# Reshaping a nanobody against a VapC family toxin

An aspartate stands out on this target, a negative charge in a helical stretch otherwise rich in valine, leucine and isoleucine. It belongs to a VapC family toxin from a type II toxin-antitoxin system of Thermoproteota, and the sequence used may be one domain of the protein.

Target: MFTVVEYPPSLKYVPEVIYPTKRDYALAIKWQVMLRKRGSPLPAVDLLIAAIAFNRGMELVTLDKHFEAVKQVEPQLRIVNRV

Starting nanobody: QVQLVESGGGLVQAGDSLRLSCAASGRTDSIVMMAWFRQAPGKEREFVAAISWRRDSAYYADSVRGRFTISKDNAKNTVNLRMNSLKSEDTAIYYCAAARKYIRGLFTPEELYSYWGQGTQVTVSS

Predicted structure:
């Protein structure tokens, strides 16, 4: 089991490439199906990034309002959008 | 569509300082993070420094911490990299990058950055 290395602001940048898992892709697809039914689909890459953040219990930082549509189908997605 | 243009590269001696600039234009209102990456000959592109557009938080690769300073001017949509105590190992093409989204704590992967400049060459001779 790999422990995820946290990147504090002043400490280290241990390279860990983000690899989407099958679970991340499946969730992004599930969200896109739901969003299309609501008339608010998102770019696939954006949904995958949101799914990666959600599955890891992490926060998505963005000012793009289209991610609010994802919160309507996944209210526990954490979005930080303070300017 | 965001356009990034780097400037300020050049040839300098080891121990010198240099300041790189990156001007952002176009639809910049949704940018949340800007960063510098570099690619030395024969190596993969690597993270150098990043700055949060909103929180003034700066982040540095270990190899440059204490020598490089990233800063921003939100009014001009520019990011600067002041590079002090340059070493031959700092020789690289330096790229400016911008992101509209990132996952908190995971800002170093280049895949998070949607917009890139064409790069500026920095050469540090002995």
């Amino acid at each position: 089991m790999f422990t995820v290395v946290e990147y504090p602001p002043s400490l280290k940048y241990v390279p860990e490439v983000i690899y989407p898992t099958k679970r991340d892709y499946a969730l992004a697809i599930k969200w896109q199906v739901m969003l299309r039914k609501r008339g608010s689909p998102l770019p696939a890459v954006d949904l995958l990034i949101a799914a990666i953040a959600f599955n890891r219990g992490m926060e998505l930082v963005t000012l793009d309002k289209h991610f609010e549509a994802v919160k309507q189908v996944e209210p526990q997605l954490r979005i930080v959008n303070r300017v | 569509q965001v356009q990034l243009v780097e400037s300020g590269g050049g040839l300098v001696q080891a121990g010198d300082s240099l300041r790189l600039s990156c001007a952002a234009s176009g639809r910049t209102d949704s940018i949340v993070m800007m960063a510098w990456f570099r690619q030395a000959p024969g190596k993969e592109r690597e993270f150098v420094a990043a700055i949060s557009w909103r929180r003034d938080s700066a982040y540095y690769a270990d190899s440059v911490r204490g020598r490089f300073t990233i800063s921003k001017d939100n009014a001009k949509n520019t990011v600067n990299l002041r590079m002090n105590s340059l070493k031959s190992e700092d020789t690289a093409i330096y790229y400016c990058a911008a992101a509209r989204k990132y996952i908190r704590g995971l800002f170093t992967p280049e895949e998070l950055y949607s917009y890139w400049g064409q790069g500026t060459q920095v050469t540090v001779s002995s």

All structures and outcomes here reflect how a predictive model saw the interface, and none came from an experiment. Residues are numbered sequentially along each chain, without an antibody numbering scheme.

The starting nanobody relied mostly on its CDR3 loop. Its Arg100, Lys101 and Arg104 formed salt bridges with the target's Asp64, Asp46 (that helical aspartate) and Glu59, respectively. Each variant changed the binder and was compared with the running best, initially this starting design.

1. Arg104Ile, in CDR3, was predicted to weaken binding. The arginine had lain against the target's Glu59 and Val61, holding Glu59 through both a salt bridge and a backbone hydrogen bond. Isoleucine cannot pair with an acid, which may have mattered, but the variant had no reliable placement to inspect.

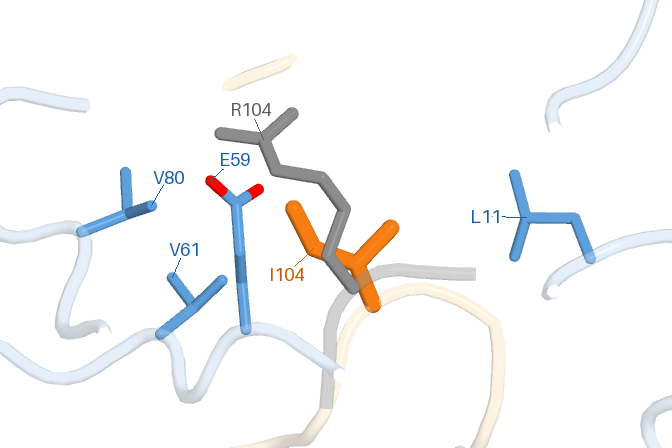
Arg104Ile near the target's Glu59, Val61 and Val80, with the old side chain gray, the new one orange and target residues blue. In every panel, a dashed line is a polar contact in that particular model; the text follows the consensus of the predictions, so the two can differ.

2. Lys101Phe, also in CDR3, left predicted binding about the same and was not kept. The ring retained lysine's contacts with the target's Asp46, Ile49 and Phe67 and added Thr62, but gave up the salt bridge. As the pose shifted, the binder's Arg100 paired with Asp46 instead, perhaps compensating, while some hydrophobic contact was lost elsewhere.

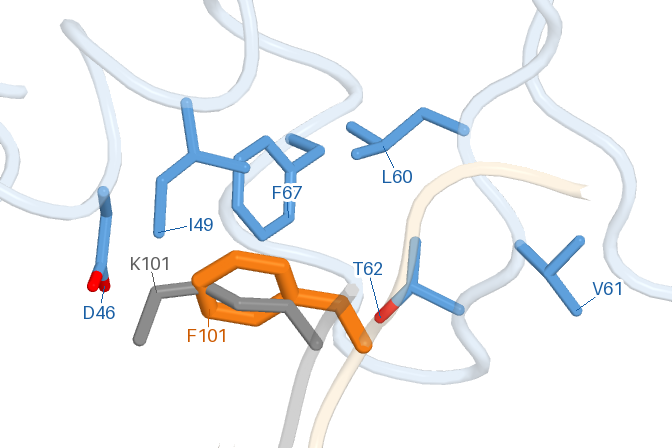
Lys101Phe among the target's Asp46, Ile49, Thr62 and Phe67.

3. Arg54Asn in CDR2, with Arg100Ile and Tyr102Gly in CDR3, gave a poorer predicted binder. Arg54 had only grazed the target's Arg82 and Val83. Arg100 had bonded to Thr62 and Asp64, and Tyr102 had rested on Val61, their backbones hydrogen-bonded. No dependable pose emerged, and the blame could not be assigned to one change.

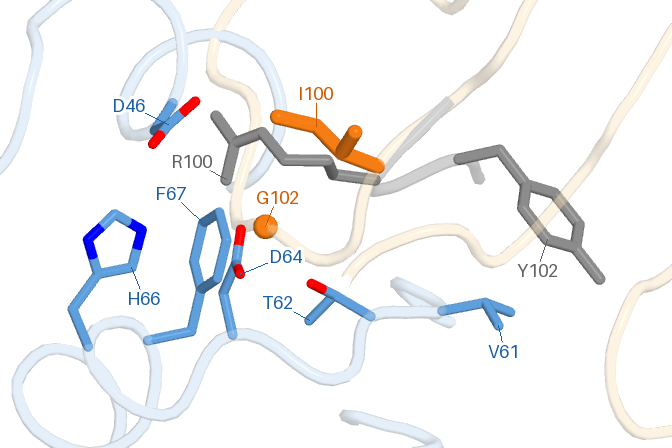
Arg100Ile and Tyr102Gly laid onto the earlier pose, near the target's Val61, Thr62 and Asp64.

4. Gly105Val was predicted to weaken binding, and left the nanobody's position uncertain. This CDR3 glycine had scarcely met the target's Tyr7. Glycine permits backbone angles that other residues resist, so its value may have lain in shaping the loop.

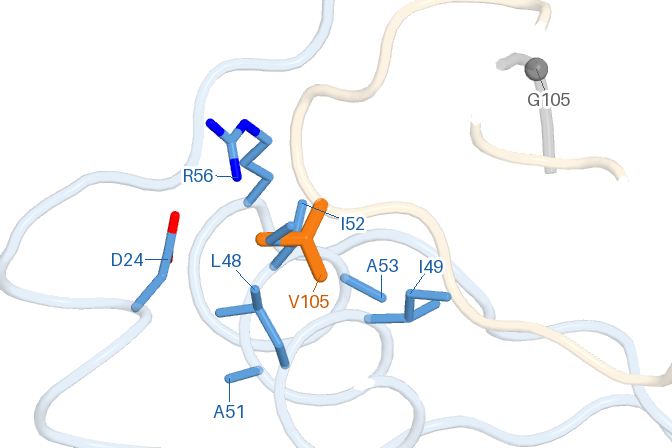
Gly105Val laid onto the earlier pose, with the target's Leu48, Ile49 and Ile52.

5. With Arg104Val, predicted binding weakened and no trustworthy pose was found. Like isoleucine, valine is branched and uncharged. It could replace neither arginine's reach along the target's Val61 nor its attraction to Glu59, a plausible explanation for both results.

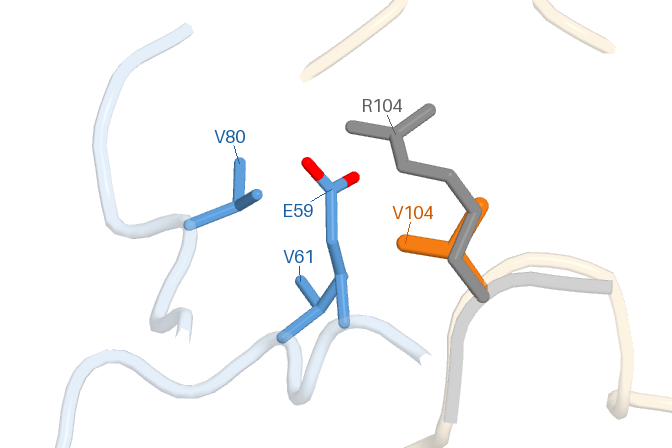
Arg104Val beside the target's Glu59, Val61 and Val80.

6. Phe107Leu made a poorer predicted binder. The CDR3 phenylalanine had leaned on the target's Tyr7, whereas the leucine variant could not be placed with confidence. Since leucine is also hydrophobic, the ring's size or flat shape may have been what counted.

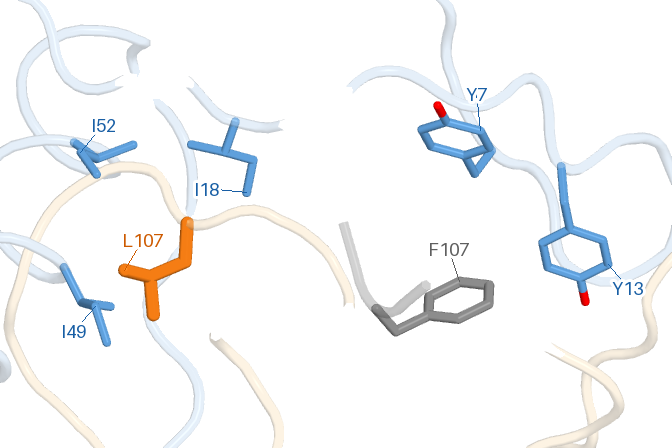
Phe107Leu laid onto the earlier pose, near the target's Tyr7, Tyr13 and Ile18.

7. Gly105Asp was also predicted to weaken binding, with no clear pose. Glycine's faint contact with the target's Tyr7 seemed little to lose. With both a greasy and a charged replacement faring poorly, limited room or backbone strain looked a likelier cause than polarity.

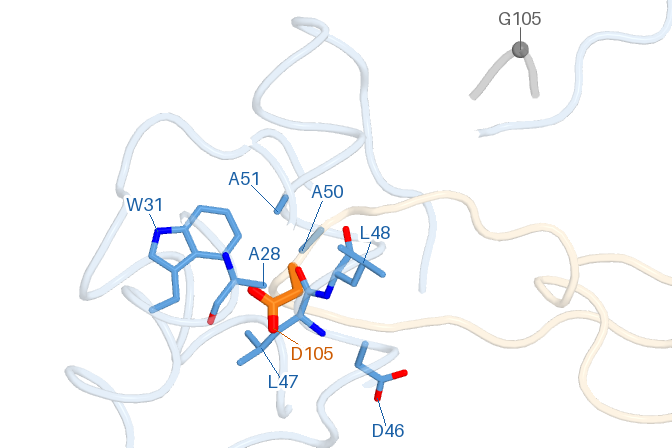
Gly105Asp laid onto the earlier pose, with the target's Asp46, Leu47 and Leu48.

8. Glu111Ile was predicted to strengthen binding greatly and became the running best. This CDR3 glutamate had made no lasting contact, while isoleucine brushed the target's helical Val45, Leu48 and Ile49. The pose shifted, costing some packing, including that of the binder's Phe107 with Tyr7. Such light new contacts hardly explained the gain alone; removing a negative charge near a greasy patch and Asp46 may also have helped.

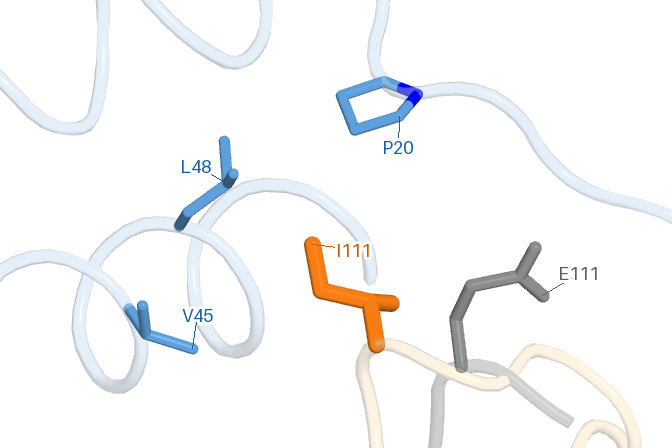
Glu111Ile near the target's Pro20, Val45 and Leu48.

9. Tyr102Phe yielded a poorer predicted binder. Phenylalanine is tyrosine without the hydroxyl, and it preserved both the packing and the backbone hydrogen bond with the target's Val61. The contacts did not account for the decline.

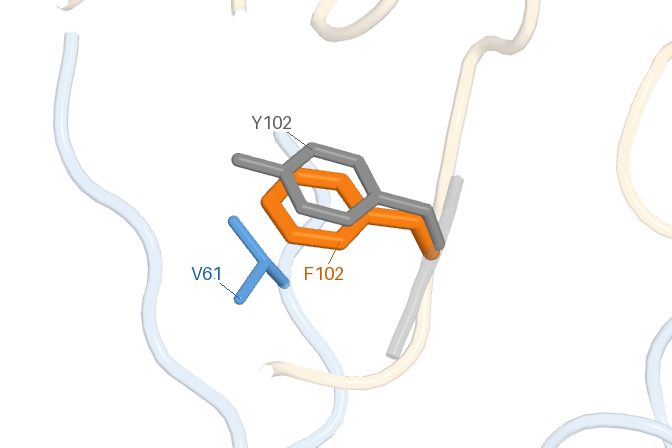
Tyr102Phe beside the target's Val61.

10. Val32Phe in CDR1, together with Lys101His and Tyr102Pro, was predicted to weaken binding severely. The original residues had met the target's Leu63, Asp46 and Val61, respectively, and the variant had no settled pose. Histidine is usually uncharged, and proline lacks the backbone NH used in strand pairing. Either could have hurt, as could the added bulk at position 32.

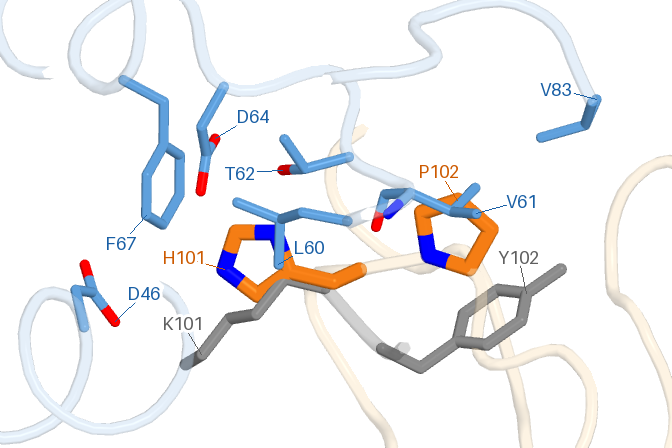
Lys101His and Tyr102Pro laid onto the earlier pose, near the target's Asp46, Val61 and Phe67.

11. Lys101Leu, Ile103Val and Arg104Lys, all in CDR3, produced a poorer predicted binder despite being fairly mild changes. Leucine lost the salt bridge to the target's Asp46, which Arg100 picked up in a shifted pose. Valine still reached Ala53 and Met58 but, unlike isoleucine, missed Ile49 and Ile52. Lysine kept arginine's contacts. Thinner packing at position 103 was a reasonable suspect, though no variant isolated it.

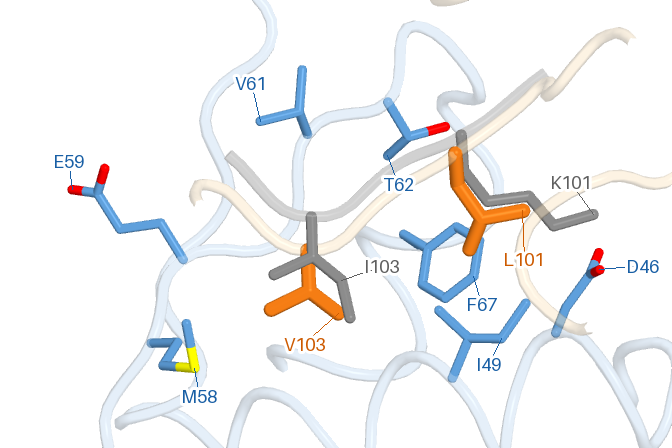
Lys101Leu and Ile103Val with the target's Asp46, Ile49, Met58 and Phe67.

12. Arg104Gly caused a large drop in predicted binding. The backbone hydrogen bond to the target's Glu59 survived, but the salt bridge and the packing against Glu59 and Val61 vanished. The pose moved, bringing the binder's Leu106 against Met58, yet apparently neither this nor the backbone bond could replace the long, positive side chain.

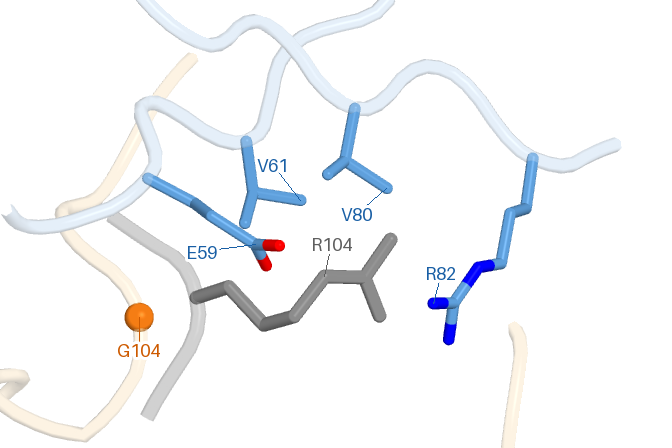
Arg104Gly near the target's Glu59, Val61 and Val80.

13. Arg100Gly, Arg104Gly and Thr108Ile made a much poorer predicted binder, without a credible pose. The side chains that had paired with the target's Asp64 and Glu59 were both gone, while Thr108, also in CDR3, had held no regular contact. Arg104Gly had been very costly alone, so the other changes could not be judged.

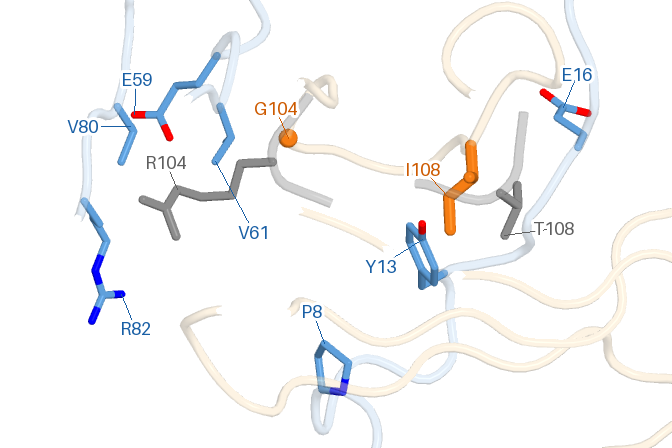
Arg104Gly and Thr108Ile with the target's Tyr13, Glu16, Glu59 and Val61.

14. Ala58Thr made little difference to predicted binding and was set aside. Neither residue at this CDR2 position touched the target consistently, so the added hydroxyl presumably found no partner there.

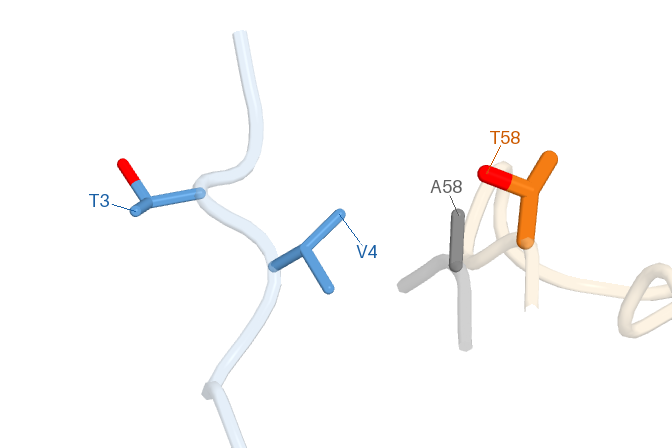
Ala58Thr with the target's Thr3 and Val4.

15. Val32Ile, Tyr102Ser and Gly105Val were together predicted to weaken binding sharply, leaving the pose unresolved. Val32 had contacted the target's Leu63, Tyr102 had covered Val61, and Gly105 had skimmed Leu11, Val14 and Met58. Gly105Val had already fared poorly alone, and losing the tyrosine ring may have added to the cost.

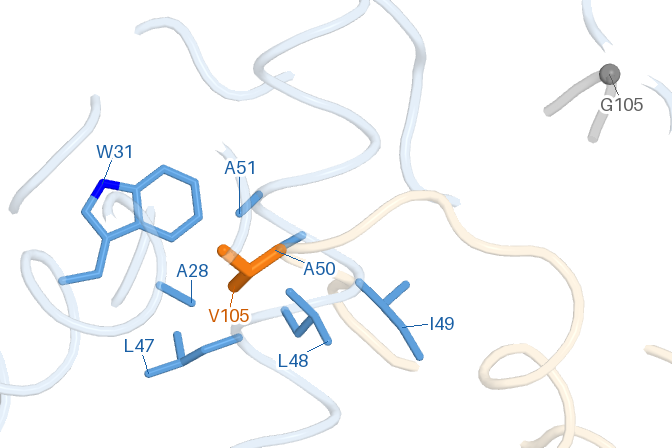
Gly105Val laid onto the earlier pose, with the target's Leu47, Leu48 and Ile49.

16. Leu112Phe gave a better predicted binder and took over as the running best. This CDR3 leucine had rested against the target's Ile49. In an adjusted pose, phenylalanine held that contact and reached Ile18 too, suggesting that the larger ring covered the hydrophobic surface more fully.

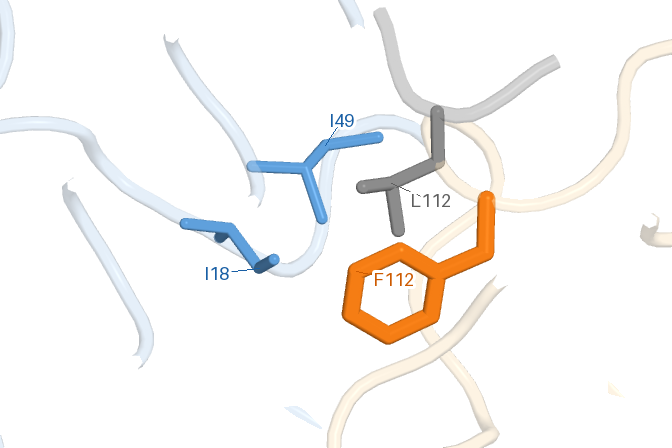
Leu112Phe with the target's Ile18 and Ile49.

17. Predicted binding was essentially unchanged by Arg54Asn, which was not carried forward. Both side chains lay against Val83 at the target's C-terminus, and a shift in pose brought the binder's Tyr59 onto Tyr7. A positive charge seemed unnecessary at position 54.

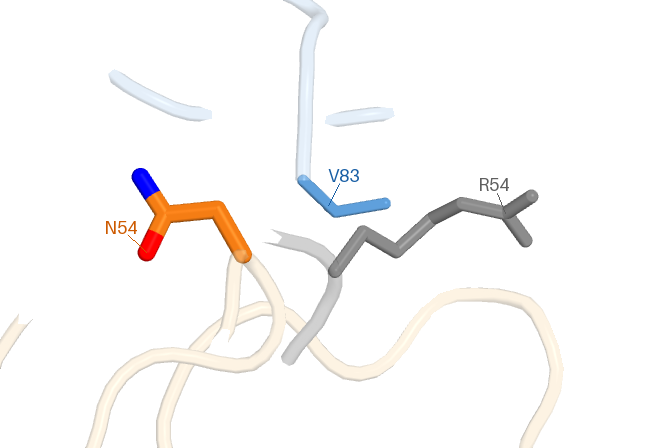
Arg54Asn beside the target's Val83.

18. Phe107Tyr was predicted to strengthen binding and became the running best. Phenylalanine had by then been touching the target's Val4, but tyrosine made no persistent contact, and the new pose put the binder's Arg54 near the like-charged Arg82. The contacts did not explain the gain. Given the earlier leucine result, an aromatic ring may have supported the loop itself.

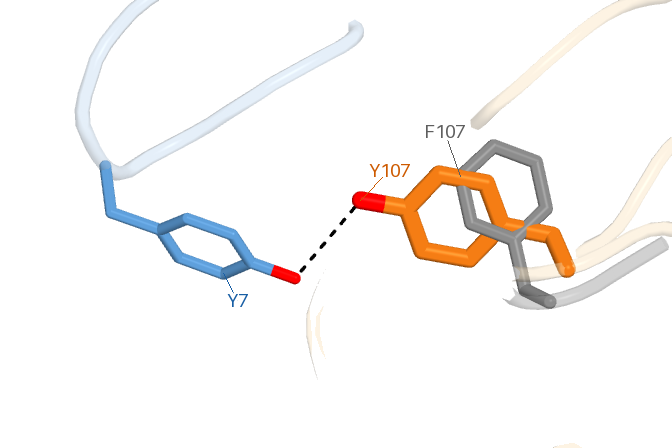
Phe107Tyr near the target's Tyr7, with the old binder laid onto the new pose.

19. Met34Val in CDR1, Ala58Thr and Thr108Gly together made a better predicted binder, and all were kept. Position 34 had no regular target contact before or after, and position 58 lost a faint one with Val4 and Val5. Gly108 merely grazed the target's Glu16, whose backbone threonine had hydrogen-bonded. The pose shifted and the binder's Arg54 no longer crowded Arg82, possibly easing repulsion, but no single change could be credited.

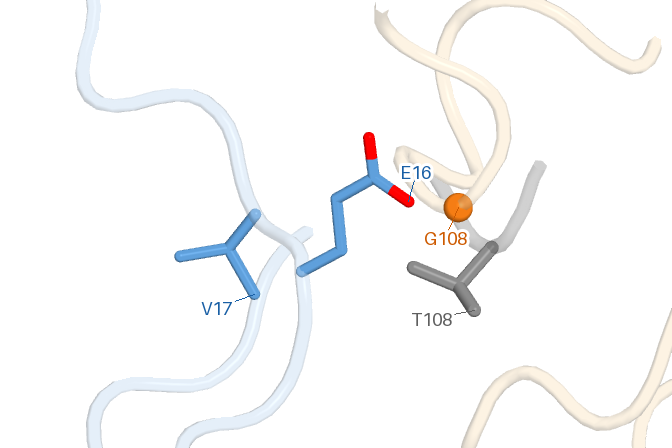
Thr108Gly near the target's Glu16 and Val17.

That last variant was the overall best, a far better predicted binder than the start, with a confidently modelled interface. It carried Met34Val, Ala58Thr, Phe107Tyr, Thr108Gly, Glu111Ile and Leu112Phe.

Final nanobody: QVQLVESGGGLVQAGDSLRLSCAASGRTDSIVMVAWFRQAPGKEREFVAAISWRRDSTYYADSVRGRFTISKDNAKNTVNLRMNSLKSEDTAIYYCAAARKYIRGLYGPEIFYSYWGQGTQVTVSS

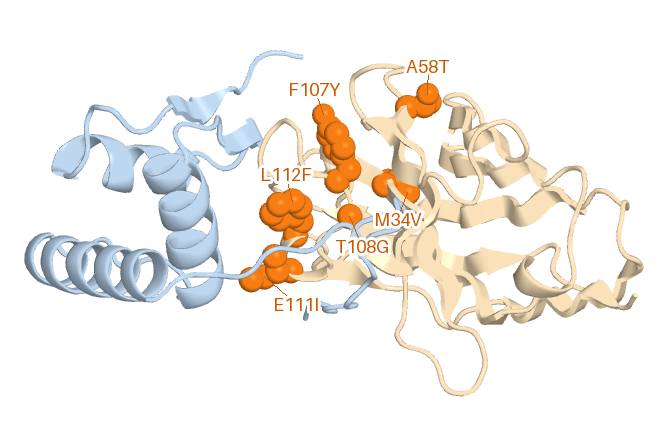
The final complex, with the target pale blue, the binder pale orange and side chains that differ from the start as orange spheres.

For this target, the predictions favored a CDR3 that paired with the strand around Val61, met the nearby acids with positive charges and covered the hydrophobic patch around Ile49. The binder's Arg104, opposite Glu59, had the clearest case for a long, positive side chain. Arg100 paired with Asp64 but was never changed alone, while Lys101, opposite Asp46, could give way to phenylalanine. Tyrosine was preferred to phenylalanine at position 102, along the strand.

Hydrophobic binder residues carried most of the rest. Ile103 met the target's Ile49, Ile52, Ala53 and Met58, while Leu106 and Pro109 lay against Ile18. Ile111, source of the largest predicted gain, ended up against Val45 and Ile49, and Phe112 spanned Ile18 and Ile49.

The predictions also favored keeping glycine at binder position 105 and an aromatic residue, preferably tyrosine, at 107. They argued against a short or uncharged residue at 104, added bulk at 105, leucine at 107 and glutamate at 111, beside the target's greasy helix.